# Designing a minibinder for a Lactococcus bacteriocin immunity protein

The target is a bacteriocin immunity protein from an unclassified Lactococcus.

Target sequence: MKTKETFLEELYHLVLSVDVTADERPAFLRAKQALEEGQDLQKVALNLKRELSPIMVEQKFSEEGLAFFKRLSKEYLGLGPKGAVFIL

Starting binder sequence: STEEKAKTVITKLIAFLDEEQIDVLLELLKKGDYKKALEFAAKYAEKHGEAEAAIELAKKIMSS

Folding the sequences together gives this model.
């Protein structure tokens, strides 16, 4: 996902998808709302990645949600502005 | 439990995995092999050198 517009289009589809689970949908909706409110794309994407990580570990992704998570991980590898993302 | 601790540490290490490593990790998680999943995630993150605290926790869990 290269632009805010493209990212937002994907989030619209995921929020409305019948295949997306109740575990995933709130995170997609929050990211959609944050972009609509004008928040920074990189910040929204990294926060969404953080919110989705436990869902991946618990194996609660739909097929669509997992595909999106993998694209998100490819584009926003854990090298944020400071290079480390550790929270206890 | 040890499995819950492993899941927590794996969650922190996912940030350092690319698309290919996520596929491998997912297969291990599906098998319920949380210790191997943790080992894989820690090994890959160690190559990047930016996940030191989480890697140290992973090593403690794997040695228990």
């Amino acid at each position: 996902m290269k632009t805010k517009e493209t990212f937002l289009e994907e989030l619209y589809h995921l929020v409305l998808s019948v295949d997306v689970t109740a575990d995933e949908r709130p995170a997609f909706l929050r990211a959609k709302q944050a972009l609509e409110e004008g928040q920074d794309l990189q910040k929204v994407a990294l926060n969404l990645k953080r919110e989705l990580s436990p869902i991946m570990v618990e194996q609660k992704f739909s097929e669509e949600g997992l595909a999106f998570f993998k694209r998100l991980s490819k584009e926003y590898l854990g090298l944020g502005p400071k290079g480390a993302v550790f929270i206890l | 439990s040890t499995e819950e601790k492993a899941k927590t540490v794996i969650t922190k290490l996912i940030a350092f995995l690319d698309e290919e490593q996520i596929d491998v990790l997912l297969e291990l998680l599906k098998k319920g092999d949380y210790k191997k999943a943790l080992e894989f995630a820690a090994k890959y993150a160690e190559k990047h050198g930016e996940a030191e605290a989480a890697i140290e926790l992973a090593k403690k869990i794997m040695s228990s």

All structures and binding effects here are computed rather than measured, so they may be mistaken.

## Trial 1

What do D18M, I22F and E50H do to the starting binder?

Together they are predicted to destabilize the complex. In binder helix 2, Phe22 keeps isoleucine's contacts with target Met56, Phe69 and Lys70 and adds Ser73, but binder Leu29 loses Met56. Met18 and His50 give up their predecessors' faint contacts. The ring may crowd the interface, though no change is tested alone. The starting design remains the current lead.

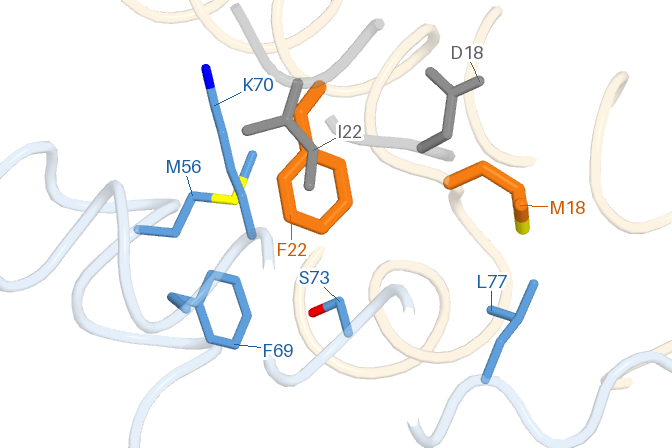
I22F and D18M near target Met56, Phe69, Lys70 and Leu77, with old side chains gray, new ones orange and target residues blue. In every panel, a dashed line is a polar contact in that particular model; the discussion ignores those that don't recur across predictions.

## Trial 2

How does the binder fare with A15P and D18N, both in its first loop?

Predicted affinity decreases, and the pair is dropped. Ala15 forms backbone hydrogen bonds with target Lys49 and Gly78, while Asp18 grazes target Leu77. Proline restricts the backbone and asparagine removes a charge, but the variant cannot be placed reliably, leaving the cause open.

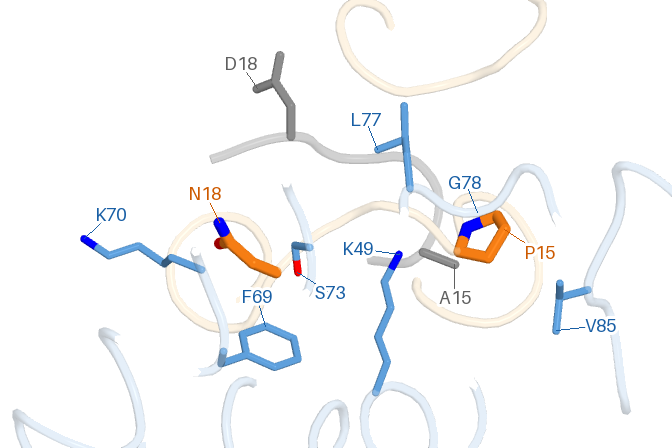
A15P and D18N overlaid on the earlier pose, near target Lys49, Leu77 and Gly78.

## Trial 3

What follows from I10N in binder helix 1?

This change is expected to hurt and is discarded. Both side chains only brush target Val57, so the contacts explain little. Asparagine is polar and a poor helix former, and it may support this helix less well than isoleucine.

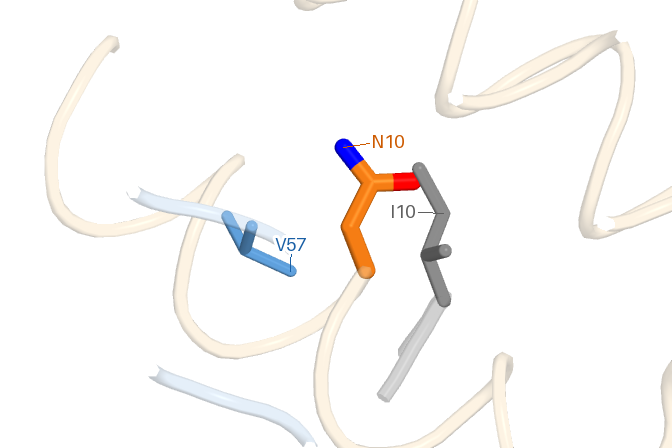
I10N beside target Val57.

## Trial 4

What is the effect of combining I14A, A15G and E50D?

Predicted affinity stays about level, so the current lead stands. Binder Ile14 nestles against target Ser53, Val57 and Phe69, whereas the smaller alanine just reaches Ser53 and Met56. Gly15 keeps the backbone bond to target Lys49 but loses the one to Gly78. Asp50 makes no lasting contact, and binder Leu29 leaves Met56. These losses do not explain the even result.

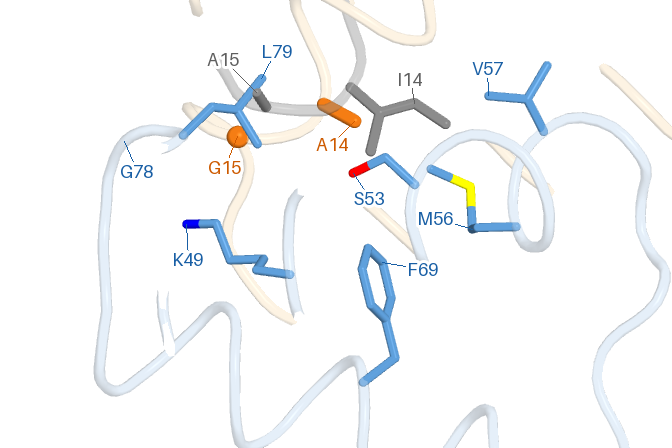
I14A and A15G near target Lys49, Ser53, Val57, Phe69 and Gly78.

## Trial 5

What does E50D do by itself?

It is expected neither to help nor to hurt, and is left out. Shortening this acid in binder helix 4 removes slight contacts with target Ala84 and Phe86. Meanwhile, binder Ala15 and Phe16 settle against target Leu79 and Gly78, respectively, perhaps compensating.

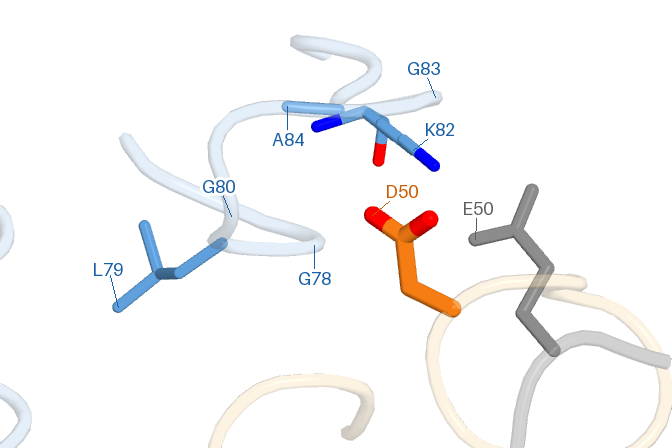
E50D near target Gly78, Leu79 and Ala84.

## Trial 6

How do T11Y, E50D and A51P affect the complex?

They are predicted to destabilize it severely and are rejected. No dependable binding position emerges. Since E50D alone is neutral, suspicion falls on the others. Tyrosine may be too large where binder Thr11 meets target Ser53 and Pro54. Ala51 has no steady target contact, but proline there could distort binder helix 4.

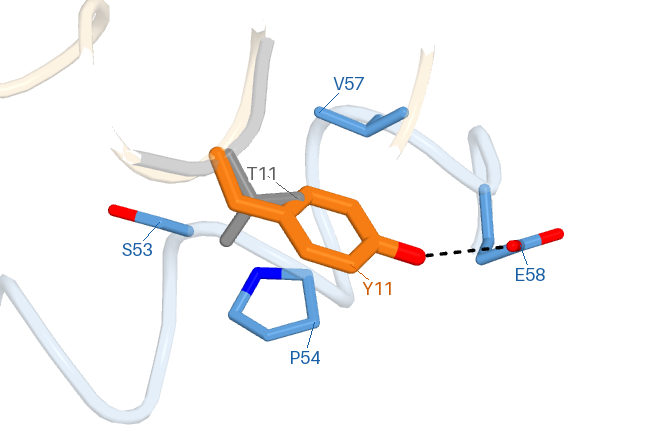
T11Y near target Ser53, Pro54, Val57 and Glu58.

## Trial 7

What happens with L17P, E19W and L29D?

Predicted affinity decreases sharply, and none is kept. In the current lead, Leu17 skims target Ser73 and Leu77, Glu19 lies against Lys70, and Leu29 covers Met56, Val57 and Gln59. The variant's placement is uncertain. A charge at position 29 plausibly suits that largely nonpolar patch poorly, although the loop proline or bulky tryptophan could also be responsible.

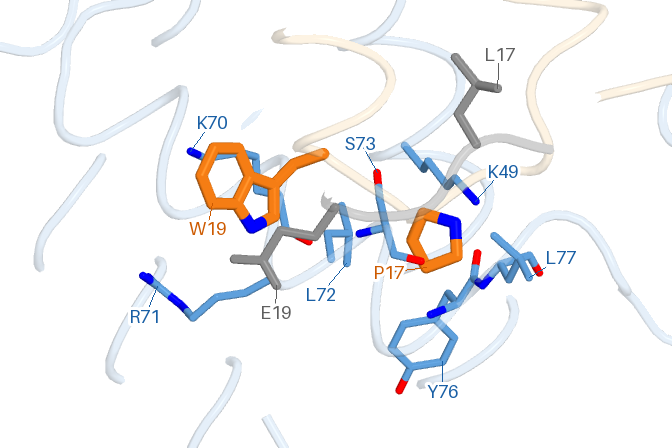
E19W and L17P overlaid on the earlier pose, near target Lys70, Ser73 and Leu77.

## Trial 8

Do E19M and I22V, both in binder helix 2, alter predicted affinity?

It decreases, so the current lead is unchanged. Methionine removes the negative charge beside target Lys70, and valine offers less surface than Ile22 to target Met56, Phe69 and Lys70. Either could matter, but without a trustworthy pose both explanations are tentative.

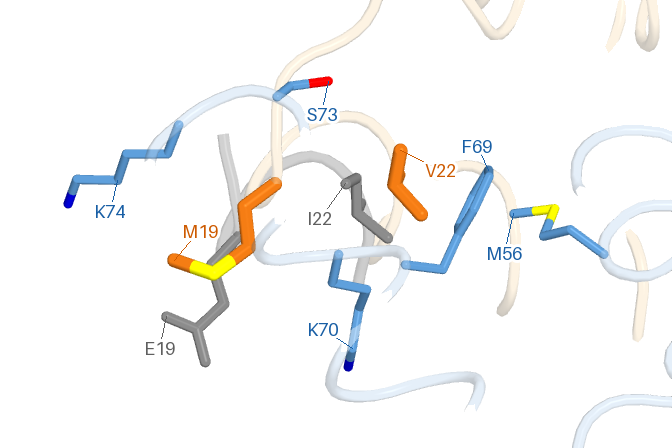
I22V and E19M near target Met56, Phe69 and Lys70.

## Trial 9

What comes of pairing A6M with D18N?

The pair is predicted to stabilize the complex, and this variant becomes the current lead. Position 6, in binder helix 1, has no steady target contact before or after, and Asn18 loses aspartate's light touch on target Leu77. The binder shifts on the target, but these contacts do not account for the gain or show which change provides it.

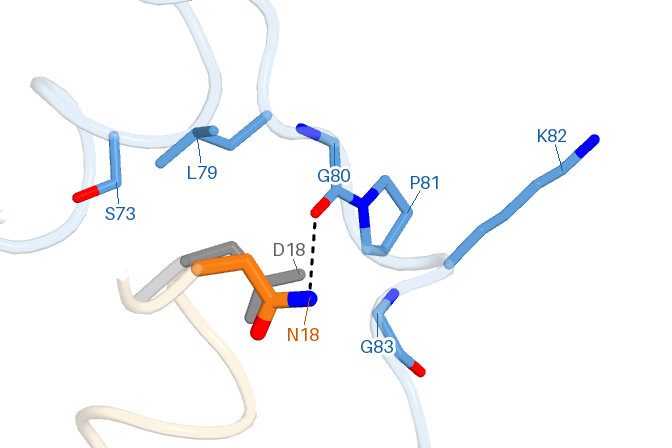
D18N near target Ser73, Leu79 and Gly80, with the old binder overlaid on the new pose.

## Trial 10

What does L26N do in binder helix 2?

Predicted affinity increases, and the change joins the current lead. Leucine rests on target Met56 and Leu66, while asparagine instead hydrogen-bonds to target Gln59. Binder Leu29 trades its backbone bond to Gln59 for packing against it. A small amide able to pair with glutamine appears to suit this spot better than a nonpolar side chain.

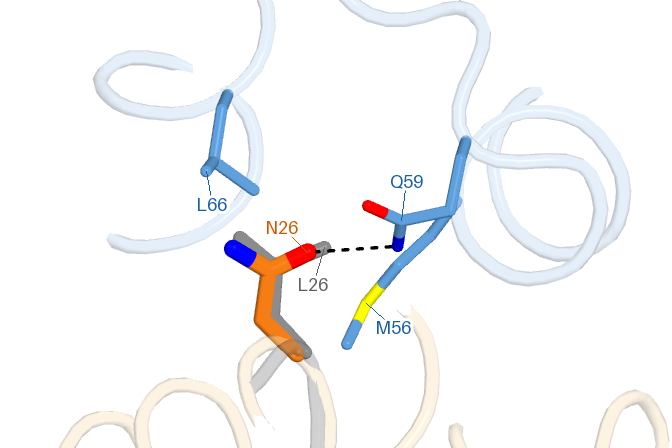
L26N near target Met56, Gln59 and Leu66, with the old binder overlaid on the new pose.

## Trial 11

Does T11A make a difference?

Predicted affinity hardly moves, and the current lead keeps threonine. Alanine sits on target Ser53 and Pro54 just as threonine does, and binder Leu29 gains contact with target Val57. Threonine's hydroxyl and extra methyl group seem dispensable.

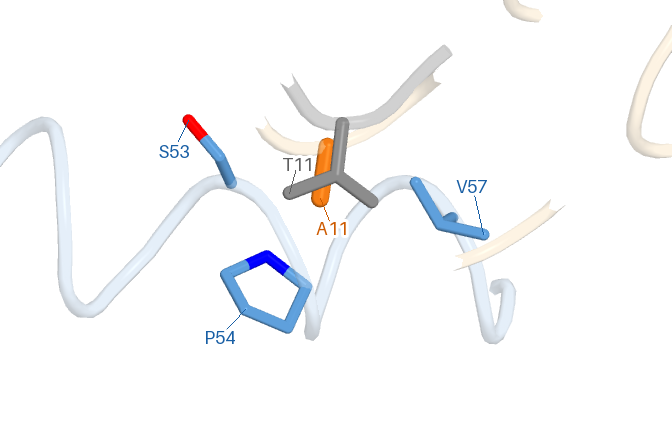
T11A near target Ser53, Pro54 and Val57.

## Trial 12

How do K7R and K30S fare together?

They are expected to hurt and are set aside. Lys7, in binder helix 1, lies against target Val57 and forms a salt bridge with Glu58. Arginine keeps the charge but retains only the Val57 contact. Position 30 grazes target Gln59 either way. Binder Phe16 gains target Gly78, and binder Glu4 moves away from the like-charged Glu58, yet the lost salt bridge may outweigh both.

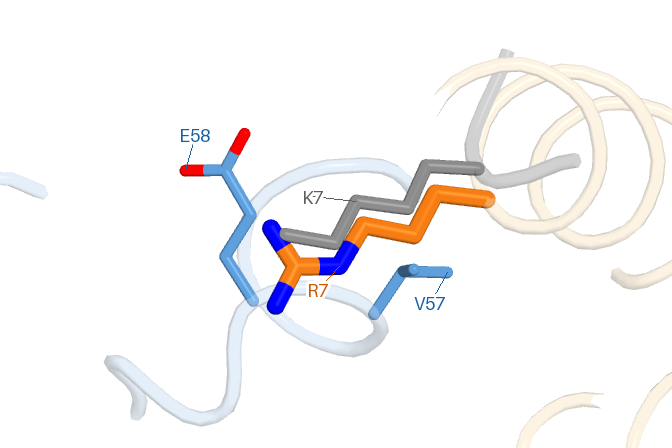
K7R beside target Val57 and Glu58.

## Trial 13

What results from I10V and D23E?

The complex is predicted to be about as stable as before, and neither change is adopted. Valine loosens binder position 10's contact with target Val57. The longer Glu23 still touches target Lys70 but lacks aspartate's salt bridge. The pose shifts and binder Leu29 picks up Val57, which may offset these losses.

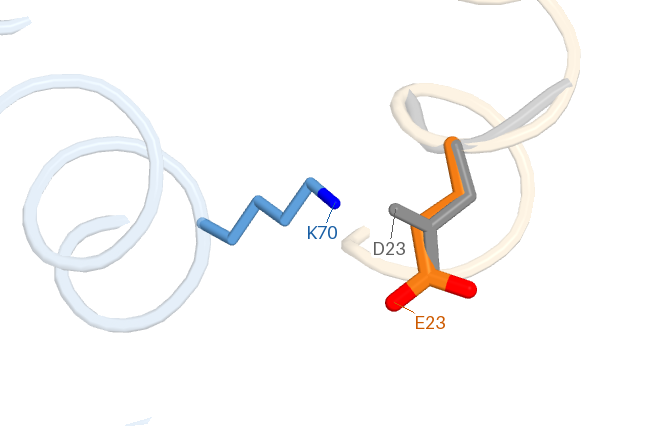
D23E beside target Lys70, with the old binder overlaid on the new pose.

## Trial 14

Where do N18I, N26T and K30H take the design?

Predicted affinity decreases greatly, so the current lead stays. Thr26 lacks asparagine's hydrogen bond to target Gln59, only skimming it and Met56. His30, like lysine, brushes Gln59. As the binder shifts, position 18 moves from target Leu77 toward Leu79, Gly80 and Pro81, and binder Leu17 gains a backbone bond to target Lys49. Losing the Gln59 bond is a plausible contributor, though it is not isolated.

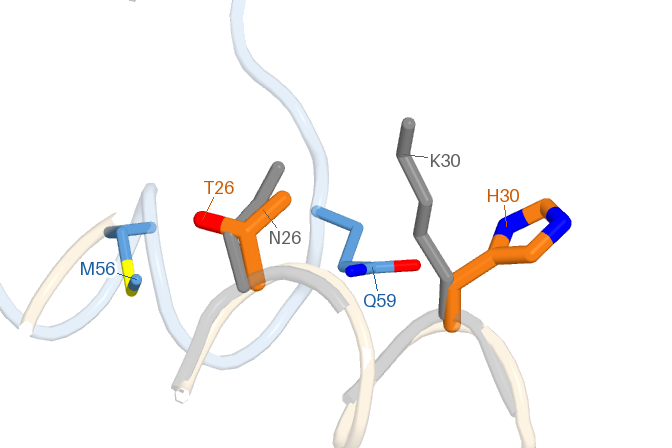
N26T and K30H near target Met56 and Gln59, with the old binder overlaid on the new pose.

## Trial 15

What happens when I14F and L25F introduce two aromatic rings?

The changes are expected to hurt badly and are not retained. Binder Ile14 fits against target Ser53, Met56 and Phe69, and Leu25 also meets Met56. Two rings converging there could overcrowd the site, but the variant has no credible pose to confirm this.

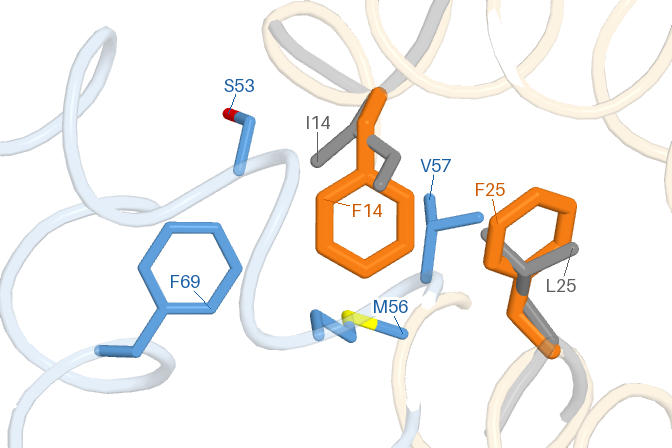
I14F and L25F overlaid on the earlier pose, near target Ser53, Met56 and Phe69.

## Trial 16

How does the complex respond to I10R, I14L and E19D?

It is predicted to be strongly destabilized, and the set is dropped. Arginine puts a long, charged chain where binder Ile10 meets target Val57. Leucine changes the branching beside target Met56 and Phe69, and aspartate shortens the reach toward target Lys70. With the binder's placement unresolved, their effects cannot be separated.

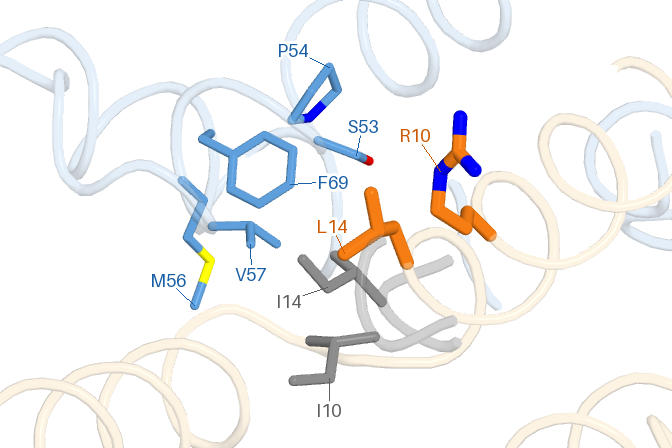
I14L and I10R overlaid on the earlier pose, near target Met56, Val57 and Phe69.

## Trial 17

What do E3R, T11A and A15P do in combination?

Predicted affinity increases, and all three enter the current lead. Position 3, in binder helix 1, makes no steady target contact either way. Ala11 still meets target Ser53 and Pro54, and binder Leu29 gains Val57. Pro15 preserves the backbone bond to target Lys49 but loses alanine's contact with Phe86.

T11A alone is neutral, so the gain may come from a stiffer loop or altered charge. A15P is also part of the unfavorable pair in trial 2, so its effect may depend on the surrounding sequence.

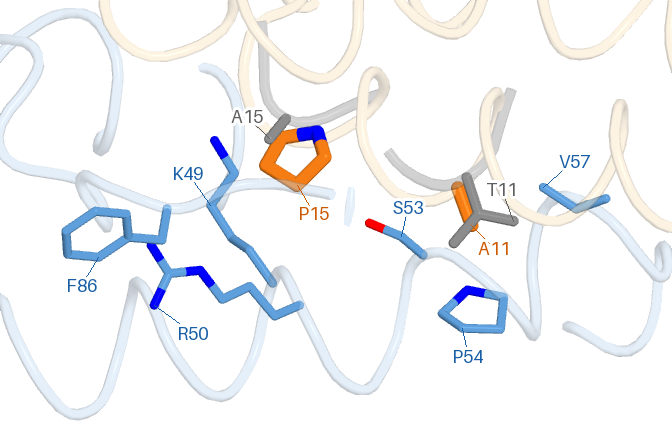
A15P and T11A near target Lys49, Ser53, Pro54 and Phe86.

## Trial 18

What is the outcome of K12Q with I22L?

They are expected to make little difference, and the current lead holds. Binder position 12 has no steady target contact with either residue. Leu22 loses target Lys70 but keeps Met56 and Phe69, suggesting that a similarly sized aliphatic chain can serve here.

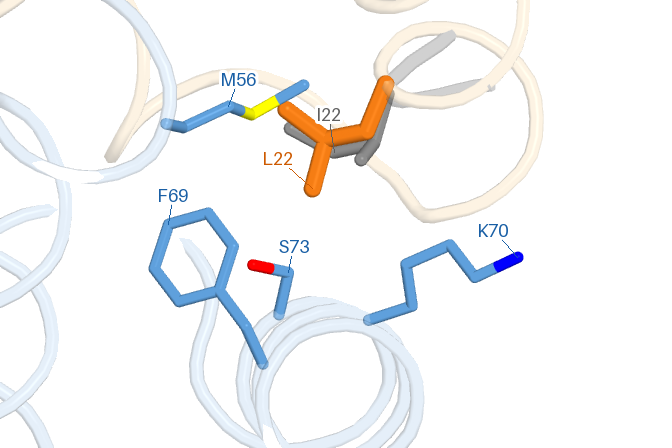
I22L near target Met56, Phe69 and Lys70.

## Trial 19

How do E4G and M62L affect the design?

They are predicted to stabilize the complex, and both are kept. Glu4, in binder helix 1, sits near the negatively charged target Glu58, so glycine probably relieves a repulsion. Position 62, in binder helix 4, makes no steady target contact before or after, although leucine could influence the binder's own fold. Neither change is tested alone.

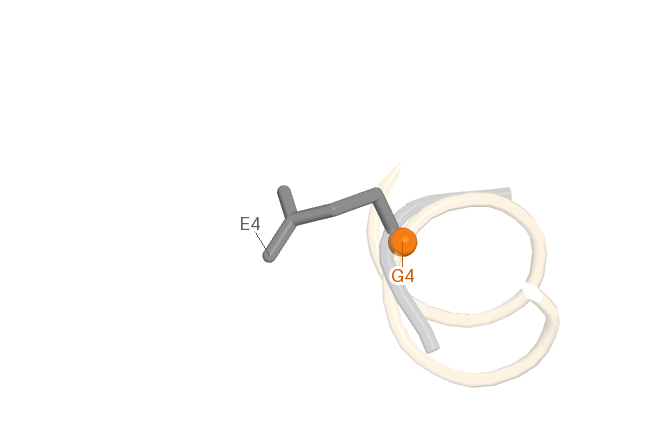
E4G, with no target residue close enough to be drawn.

## What the predictions favor

The best design carries E3R, E4G, A6M, T11A, A15P, D18N, L26N and M62L. Its predicted affinity is far higher than the starting binder's, and its interface is modelled with confidence.

Final binder sequence: STRGKMKTVIAKLIPFLNEEQIDVLNELLKKGDYKKALEFAAKYAEKHGEAEAAIELAKKILSS

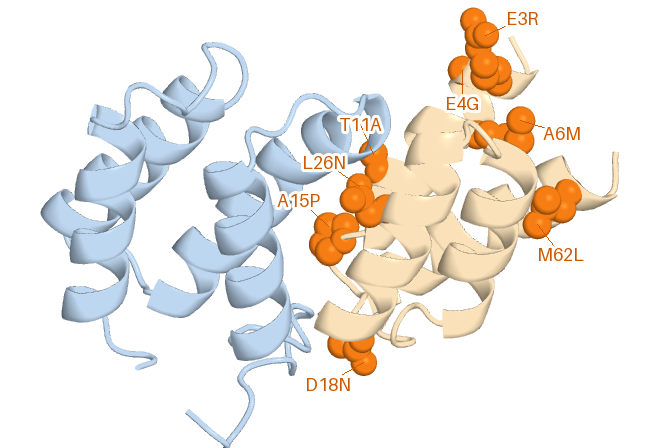
The final complex, with the target pale blue, the binder pale orange and side chains that differ from the start as orange spheres.

The predictions favor aliphatic side chains at binder positions 10, 14, 22, 25 and 29, covering target Met56, Val57 and Phe69. A small residue suits position 11 against target Ser53 and Pro54, and the backbone at position 15 bonds to target Lys49.

Around this center, binder Asn26 hydrogen-bonds to target Gln59, the only improvement traced to a single change. Binder Lys7 pairs with target Glu58, while Asp23 and Glu19 face target Lys70. In the final model, binder Glu50 also forms a salt bridge with target Arg50.

The predictions argue against asparagine at binder position 10. More tentatively, because these changes come in groups, they disfavor aromatic rings at 11, 14, 22 and 25, charges at 10 and 29, and an acid at position 4 near target Glu58.